# Fitting an antibody to an Alloscardovia MmcQ/YjbR protein

Exposed phenylalanines invite nonpolar packing, but their polar and charged neighbours need new partners when a binder displaces water. A largely helical site on an Alloscardovia MmcQ/YjbR family DNA-binding protein posed this problem for an antibody Fv. All structures and binding outcomes were computed, not measured.

Target: MALLCWDKMMARFTSSRAVLDFVRDYYDCIVDYPWASHPSFAVIRHTDTKTWFGLAMTLSEHTLGISDSENMIDVLNLKASPFDVDFFQSQLGFAPAYHMNKTHWISVILDGTVPDEQIESMIATSAALTTR

Starting Fv: VH: EVQLVQSGAEVKKPGASVKVSCKASGYTSKYVAMHWVRQAPGQGLEWIGGIYPANNWAKYRRKFQGRVTMTADTSTSTVYMELSSLRSEDTAVYYCTRGSIELRAAAFVYWGQGTLVTVSS VL: DVQVTQSPSSLSASVGDRVTITCRSSQSLADDNGNNYLSWYLHKPGKAPQLLIYGASNRASGVPDRFSGSGSGTDFTLTISSLQPEDFATYYCLQTNYLPYTFGQGTKVEIK

The predicted pose of the binder on its target:
Amino acid sequence: MALLCWDKMMARFTSSRAVLDFVRDYYDCIVDYPWASHPSFAVIRHTDTKTWFGLAMTLSEHTLGISDSENMIDVLNLKASPFDVDFFQSQLGFAPAYHMNKTHWISVILDGTVPDEQIESMIATSAALTTR
Amino acid sequence: EVQLVQSGAEVKKPGASVKVSCKASGYTSKYVAMHWVRQAPGQGLEWIGGIYPANNWAKYRRKFQGRVTMTADTSTSTVYMELSSLRSEDTAVYYCTRGSIELRAAAFVYWGQGTLVTVSS
Amino acid sequence: DVQVTQSPSSLSASVGDRVTITCRSSQSLADDNGNNYLSWYLHKPGKAPQLLIYGASNRASGVPDRFSGSGSGTDFTLTISSLQPEDFATYYCLQTNYLPYTFGQGTKVEIK
């Protein structure tokens, strides 16, 4: 428990903003906000093809389906292999993809539960799976 | 570059167990699944299951459920497949394999050299 | 389980021949981005399988351009435009869209 609390305090990816800063620095991408009714929903796209490789959102725990709480959380949807998606769905820090295909996408809760290195690896995989 | 080096050939009797190792060199991420594939004599390739090393979480093809256990030691970049209650039809070459982040669709880019397991009386 | 069926099961060919192998899946292997979760492998006795084609149509690094893949959804083709002596082997397709992952039964390419 104490070690898990320490890891969360040191985690980088604890907000949508942190993810967006990271992808702007390390990927050739465009970030846009296509839904006026959801101004926090940021689509991360490859610059050349405009294909999505991430969706960063602020939404309630109730909307994500992980509790009855209306507490707002930051969530990142990423593409992953079917093996990984099937696996991650049962794991703390993940949920079935909100808004997107649940066979090929997964929601990552950005609260420090999922280690930074894992989130970076998953972003890289999502970018690779969506490259054309 | 990633290389996968497997343990050597094994000869076992029916009812015994075998544990095959697969050590990755150049392996930099415990967040990439490792898979096991086998080929029995005169047969095609067959997926056995896979493991996510960071958490020792594994999934197996149903026919192997209850007889196979996959584990990982991330400190040595090694994964293991243990198959118990061996039968003569488990005689096969066993491969470990892994995808690449750069490639889509979970294609198996890197392969171990194979480990022959022979089950005979 | 998703069934993946190769055709033919075997063929005889000469060096220089054009060879075509098909792979048919019982379920669509395409996603909403146009990825097809189908790959092709070459396998020789005593060697590990070698990836040739991933995503239905992309050649893996170091694979000669005589190998090409095509198709989408349920029907896929591997083509060898001019068969070379080192191409006599067994070829497998693999679907990775559904668990369990399933290989085709294989196509043996033999010298005529």
């Amino acid at each position: 428990m104490a070690l898990l609390c320490w890891d969360k305090m040191m985690a980088r990816f604890t907000s949508s903003r942190a993810v967006l800063d990271f992808v702007r620095d390390y990927y050739d991408c465009i970030v846009d906000y296509p839904w006026a009714s959801h101004p926090s929903f940021a689509v991360i796209r490859h610059t050349d093809t405009k294909t999505w490789f991430g969706l960063a959102m602020t939404l309630s725990e109730h909307t994500l389906g992980i509790s009855d709480s209306e507490n707002m959380i930051d969530v990142l949807n990423l593409k992953a292999s079917p093996f990984d998606v099937d696996f991650f769905q049962s794991q703390l820090g993940f949920a079935p993809a909100y808004h997107m295909n649940k066979t090929h996408w997964i929601s990552v809760i950005l609260d420090g539960t999922v280690p930074d290195e894992q989130i970076e690896s998953m972003i890289a995989t999502s970018a690779a799976l969506t490259t054309r | 570059e990633v290389q996968l080096v497997q343990s050597g050939a094994e000869v076992k009797k029916p009812g015994a167990s075998v544990k095959v190792s697969c050590k990755a060199s150049g392996y930099t991420s415990k967040y990439v699944a490792m898979h096991w594939v086998r080929q029995a004599p005169g047969q095609g390739l067959e997926w056995i299951g896979g493991i996510y090393p960071a958490n020792n979480w594994a999934k197996y093809r149903r026919k192997f459920q209850g007889r196979v256990t996959m584990t990982a030691d991330t400190s040595t970049s090694t994964v293991y497949m243990e198959l118990s209650s061996l039968r003569s039809e488990d005689t096969a070459v066993y491969y470990c394999t892994r995808g690449s982040i750069e490639l889509r669709a979970a294609a198996f880019v890197y392969w171990g050299q194979g480990t022959l397991v022979t089950v005979s009386s | 389980d998703v069934q993946v069926t190769q055709s033919p099961s075997s063929l005889s060919a000469s060096v220089g021949d054009r060879v075509t192998i098909t792979c048919r899946s019982s379920q669509s292997l395409a996603d909403d981005n146009g990825n097809n979760y189908l790959s092709w492998y070459l396998h020789k006795p005593g060697k590990a399988p070698q990836l040739l084609i991933y995503g239905a149509s992309n050649r893996a690094s170091g694979v000669p351009d005589r190998f090409s893949g095509s198709g989408s959804g349920t029907d896929f083709t591997l083509t060898i435009s001019s068969l070379q002596p080192e191409d006599f082997a067994t070829y497998y397709c693999l679907q990775t869209n559904y668990l369990p992952y399933t290989f085709g039964q294989g196509t043996k390419v033999e010298i005529k």

H: and L: mark the antibody's heavy and light chains, and unprefixed residues belong to the target. Numbering is sequential along each chain.

## Trial 1: H:Tyr31→Trp, H:Trp57→Phe

H:Tyr31 lay against Glu117 and Gln118, and H:Trp57 against Phe87 and Gln91. Compared with the starting design, predicted binding was far inferior. H:Trp31 exchanged Glu117 for Pro115, while H:Phe57 kept only Phe87. Either change in ring size may have spoiled the fit.

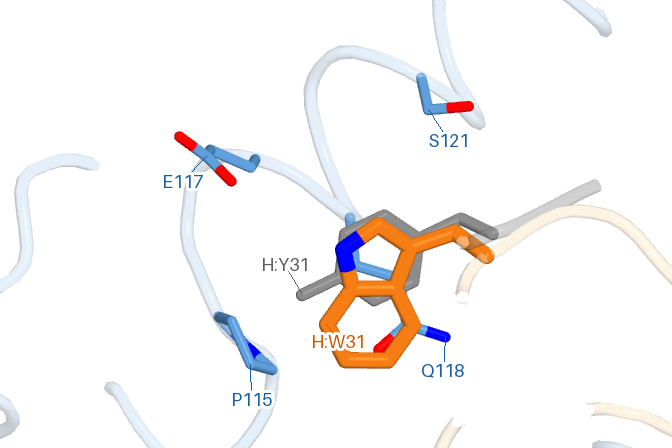
H:Tyr31→Trp, with the old side chain gray, the new orange, and target residues including Pro115, Glu117 and Gln118 blue. Each close-up shows one of several predicted models, with close polar atoms joined by dashes; the text counts only contacts that most of the models share.

## Trial 2: H:Ile101→Gln

H:Ile101, in CDR-H3, touched Ala124. Glutamine was predicted to benefit binding and was carried forward. It hydrogen-bonded to Thr125 and to Ser121's side chain and backbone, suggesting that an amide suited this hydroxyl-bearing helix face better than a hydrocarbon did. L:Tyr101 also gained a hydrogen bond to Phe83's backbone.

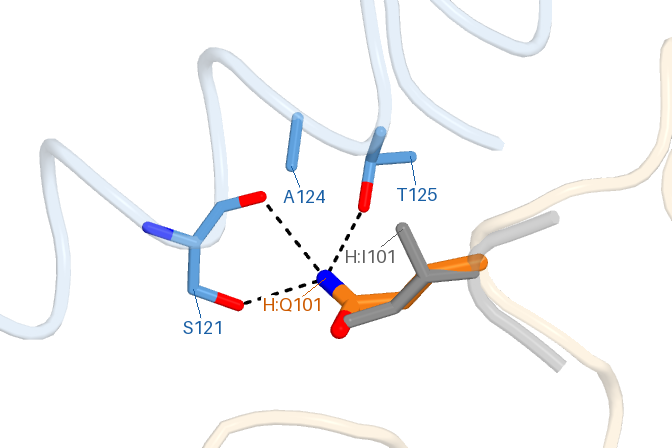
H:Ile101→Gln beside Ser121, Ala124 and Thr125.

## Trial 3: H:Ala54→Tyr, H:Asn55→Tyr

In CDR-H2, H:Ala54 had no lasting target contact, and H:Asn55 touched Phe87. Modelling indicated a much weaker interface than in the best design so far. H:Tyr55 added a hydrogen bond to Gln118, while H:Tyr54 found no partner. These contacts did not explain the loss.

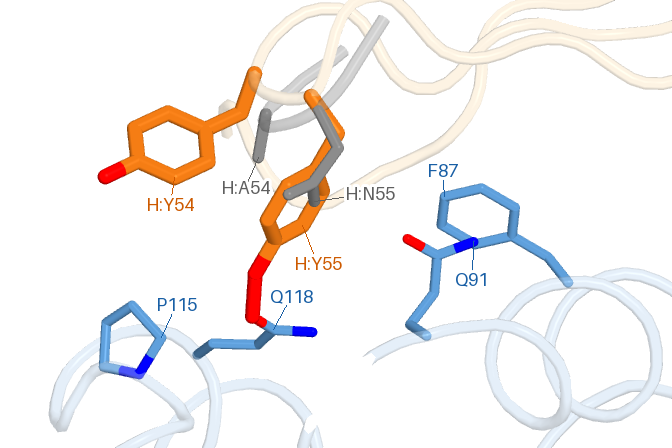
H:Ala54→Tyr and H:Asn55→Tyr with Phe87, Gln91 and Gln118.

## Trial 4: H:His35→Ser, H:Tyr52→Val, H:Trp57→Leu

H:His35 met Phe83, H:Trp57 met Phe87, and H:Tyr52 covered Phe87 and Phe88 while hydrogen-bonding to Gln118. Computed binding fell far below the best design so far. H:Val52 and H:Leu57 retained their phenylalanine contacts, but the Gln118 bond disappeared and H:Ser35 fell short of Phe83. Together, the smaller residues probably covered the aromatic patch poorly.

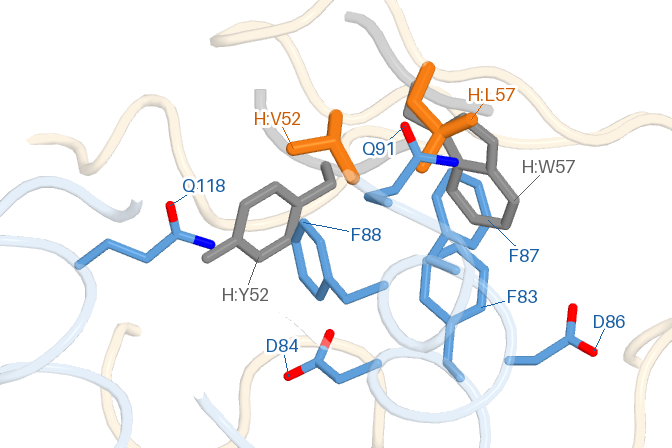
H:Tyr52→Val and H:Trp57→Leu with Phe83, Phe87, Phe88 and Gln118.

## Trial 5: L:Asn35→Lys

L:Asn35, in CDR-L1, hydrogen-bonded to Leu129's backbone. The substitution was predicted to be highly detrimental. Lysine kept that bond and reached Thr131's backbone, but contacts elsewhere vanished, including the bond from H:Gln101 to Thr125. A positive charge near Lys79 and Arg132 was probably unwelcome.

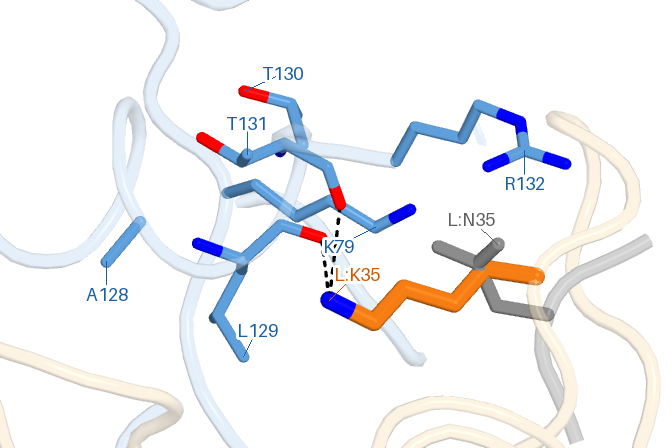
L:Asn35→Lys among Lys79, Leu129, Thr131 and Arg132.

## Trial 6: H:Tyr31→Met, H:Arg104→Asn, L:Asp31→Gln

H:Tyr31 contacted Glu117, Gln118 and Ser121, H:Arg104 touched Thr131 and Arg132, and L:Asp31 formed a salt bridge with Lys79. The modelled interface weakened greatly. H:Met31 lost Ser121, H:Asn104 bonded to Thr125 instead, and L:Gln31 hydrogen-bonded to Lys79 and His104. Losing the charge pair or the ring may have contributed.

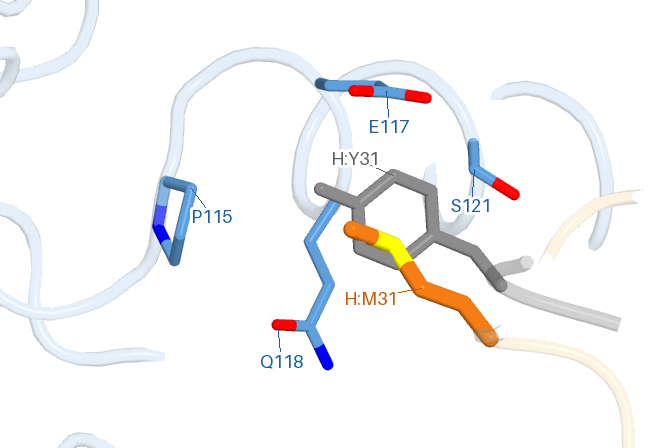
H:Tyr31→Met near Glu117, Gln118 and Ser121.

## Trial 7: H:Ile51→Thr, H:Leu103→Tyr, L:Tyr101→Lys

H:Ile51 grazed Phe83, H:Leu103 brushed Ala128 and Leu129, and L:Tyr101 rested against Phe83, bonding to its backbone. Against the best design so far, predicted binding was far poorer. Neither new heavy-chain residue held a contact, and L:Lys101 touched Phe83 without the hydrogen bond. Placing a charge at this nonpolar patch may have been costly.

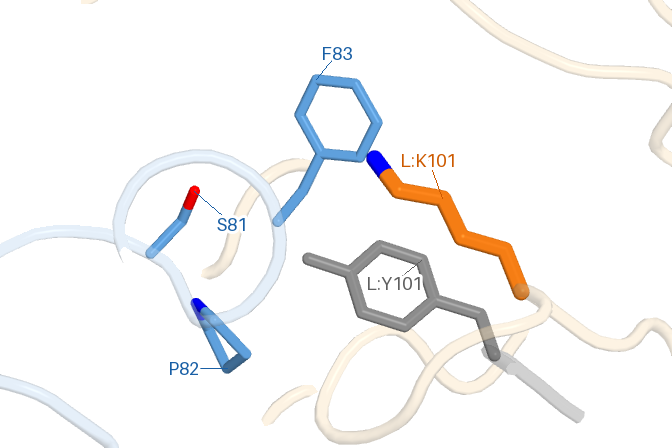
L:Tyr101→Lys beside Ser81, Pro82 and Phe83.

## Trial 8: L:Asn35→Asp, L:Asn97→Arg

L:Asn35 hydrogen-bonded to Leu129's backbone, and L:Asn97 to His104. The pair was detrimental to computed binding. Yet L:Asp35 formed salt bridges with Lys79 and Arg132, and L:Arg97 still bonded to His104. Perhaps these did not repay the lost backbone bond and the cost of stripping water from new charges.

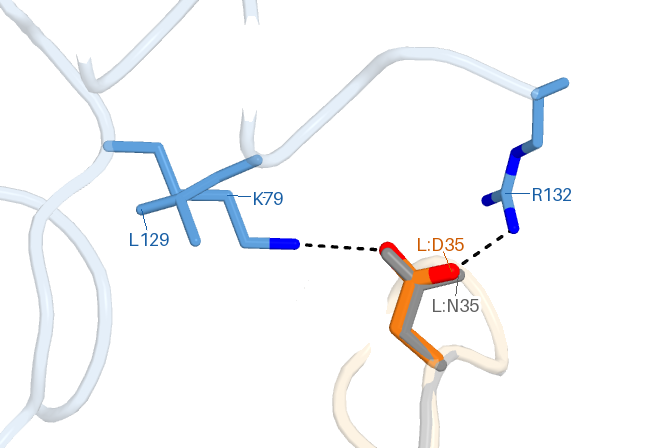
L:Asn35→Asp with Lys79, Leu129 and Arg132.

## Trial 9: H:Asn55→Tyr, H:Trp57→Lys, H:Arg104→Ser

H:Asn55 and H:Trp57 both touched Phe87, while H:Arg104 lay against Thr131 and Arg132. Modelling indicated a stronger interface, and all three substitutions were kept. H:Tyr55 spread across Phe87, Phe88 and Gln91 and hydrogen-bonded to Gln118, which H:Tyr52 released. H:Lys57 retained Phe87, H:Ser104 skimmed Leu129, and L:Asn35 lost its backbone bond.

Broader packing or reduced repulsion from Arg132 could explain the gain. H:Tyr55 had also appeared in the unfavorable trial 3, so the accompanying substitutions evidently mattered.

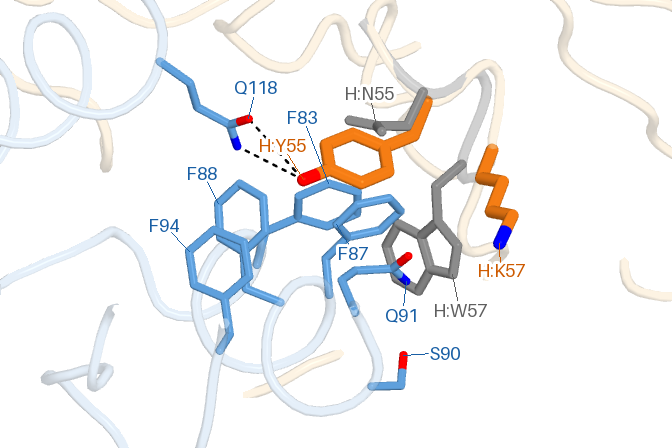
H:Asn55→Tyr and H:Trp57→Lys with Phe87, Phe88, Gln91 and Gln118.

## Trial 10: H:Tyr52→Met, H:Val109→Ala

H:Tyr52 covered Phe87 and Phe88, whereas H:Val109 had no persistent target partner. Predicted binding surpassed the best design so far, and both substitutions were retained. H:Met52 kept both phenylalanines, H:Ala109 remained out of contact, and H:Tyr31 gained a hydrogen bond to Glu117. Flexible methionine may have fitted the rings better, although its effect was not isolated.

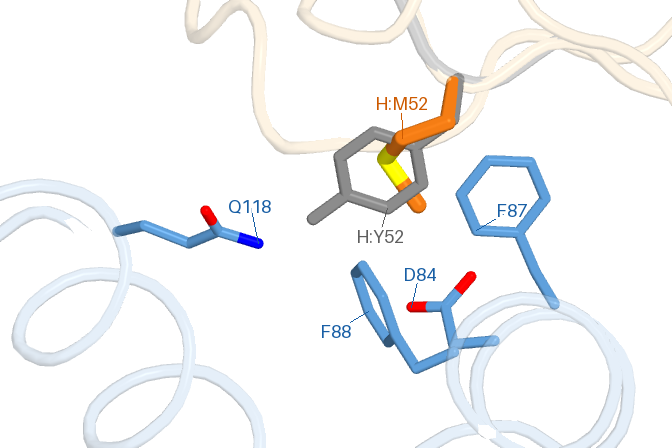
H:Tyr52→Met near Phe87, Phe88 and Gln118.

## Trial 11: L:Asn35→Ser

By now L:Asn35 only brushed Lys79, Leu129 and Arg132. Serine was roughly neutral for predicted binding and was not adopted. It grazed Lys79 and Arg132, suggesting that either small, uncharged residue sufficed.

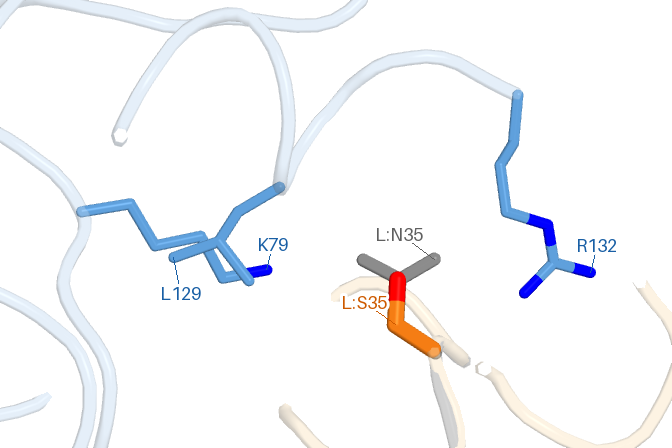
L:Asn35→Ser with Lys79, Leu129 and Arg132.

## Trial 12: H:Tyr31→Asn, H:His35→Met, H:Lys57→Tyr

H:Tyr31 bonded to Glu117 and lay along Gln118 and Ser121, H:His35 met Phe83, and H:Lys57 met Phe87. The computed interface became much weaker. H:Asn31 scarcely reached the helix, H:Met35 kept Phe83, and H:Tyr57 added a hydrogen bond to Asp86. H:Met52 and H:Tyr55 both lost Phe88, so looser packing plausibly outweighed the gains.

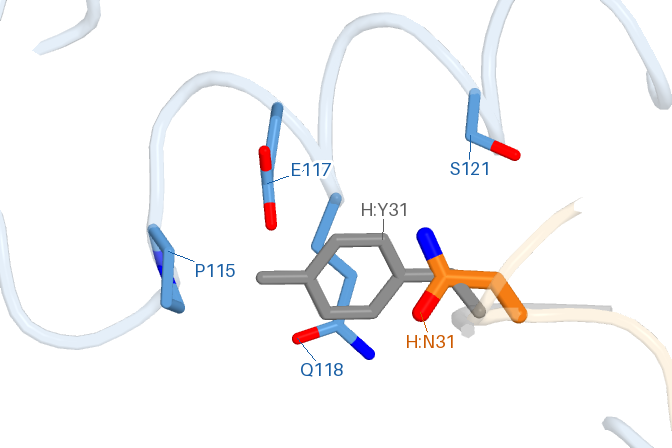
H:Tyr31→Asn near Glu117, Gln118 and Ser121.

## Trial 13: H:Tyr31→Val, H:Tyr55→Trp, L:Tyr54→Met

H:Tyr31 engaged Glu117, Gln118 and Ser121, and H:Tyr55 spanned Phe87, Phe88, Gln91 and Gln118. Framework residue L:Tyr54 lacked a stable contact. Predicted binding was inferior to the best design so far. H:Trp55 reached Phe94 and L:Met54 stayed unengaged, but H:Val31 lost Ser121 and the Glu117 bond. H:Gln101 also released Thr125 and Ser121's backbone. These polar losses may have dominated.

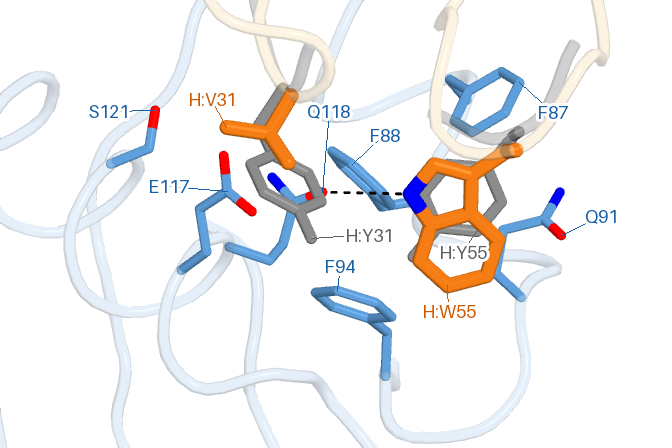
H:Tyr31→Val and H:Tyr55→Trp with Phe87, Phe94, Glu117 and Gln118.

## Trial 14: H:Tyr55→Gln

H:Tyr55 covered Phe87, Phe88 and Gln91 and bonded to Gln118. The substitution was about neutral for modelled binding, and tyrosine stayed. Glutamine preserved just the Phe87 contact and the Gln118 bond, suggesting that the ring's broader packing was dispensable.

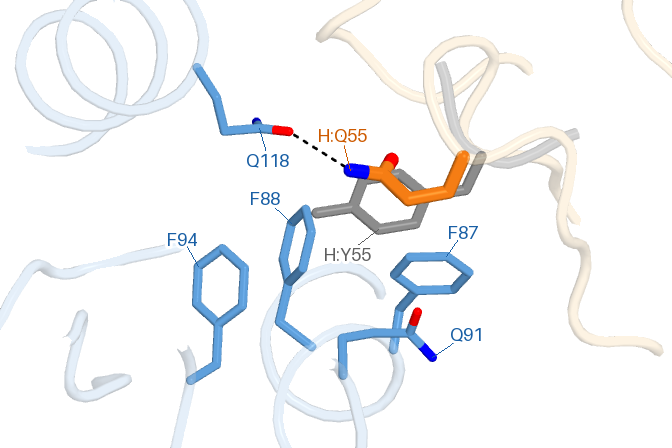
H:Tyr55→Gln with Phe87, Phe88, Gln91 and Gln118.

## The resulting design

The overall best came from trial 10 and was predicted to bind far better than the start. It carried H:Tyr52→Met, H:Asn55→Tyr, H:Trp57→Lys, H:Ile101→Gln, H:Arg104→Ser and H:Val109→Ala.

Final Fv: VH: EVQLVQSGAEVKKPGASVKVSCKASGYTSKYVAMHWVRQAPGQGLEWIGGIMPAYNKAKYRRKFQGRVTMTADTSTSTVYMELSSLRSEDTAVYYCTRGSQELSAAAFAYWGQGTLVTVSS VL: DVQVTQSPSSLSASVGDRVTITCRSSQSLADDNGNNYLSWYLHKPGKAPQLLIYGASNRASGVPDRFSGSGSGTDFTLTISSLQPEDFATYYCLQTNYLPYTFGQGTKVEIK

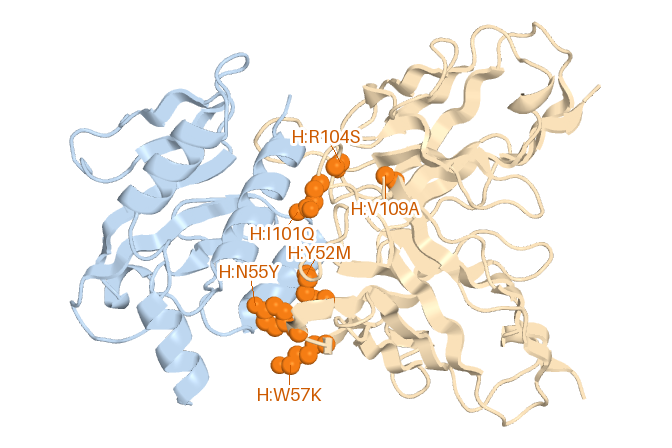
The final complex, with the target pale blue, the binder pale orange and the substituted side chains as orange spheres.

## What this target wanted

The predictions favored a well-covered aromatic patch. H:Ala33, H:His35, H:Trp47, L:Leu99 and L:Tyr101 surrounded Phe83, while nonpolar H:Met52 met Phe87 and Phe88.

Around that patch they favored hydrogen-bonding side chains: H:Gln101 for Ser121 and Thr125, the only gain traced to a single substitution, and tyrosine or glutamine at H:55 for Gln118. Salt bridges joined H:Lys59 to Asp86 and L:Asp31 to Lys79. H:Tyr31 seemed worth keeping, since every variant replacing it fared worse, though each carried other substitutions.

The predictions disfavored lysine at L:35, near Lys79 and Arg132, where small neutral residues were tolerated. They also disfavored shrinking several residues over the phenylalanines at once, and combinations that sacrificed L:Asp31 or L:Tyr101.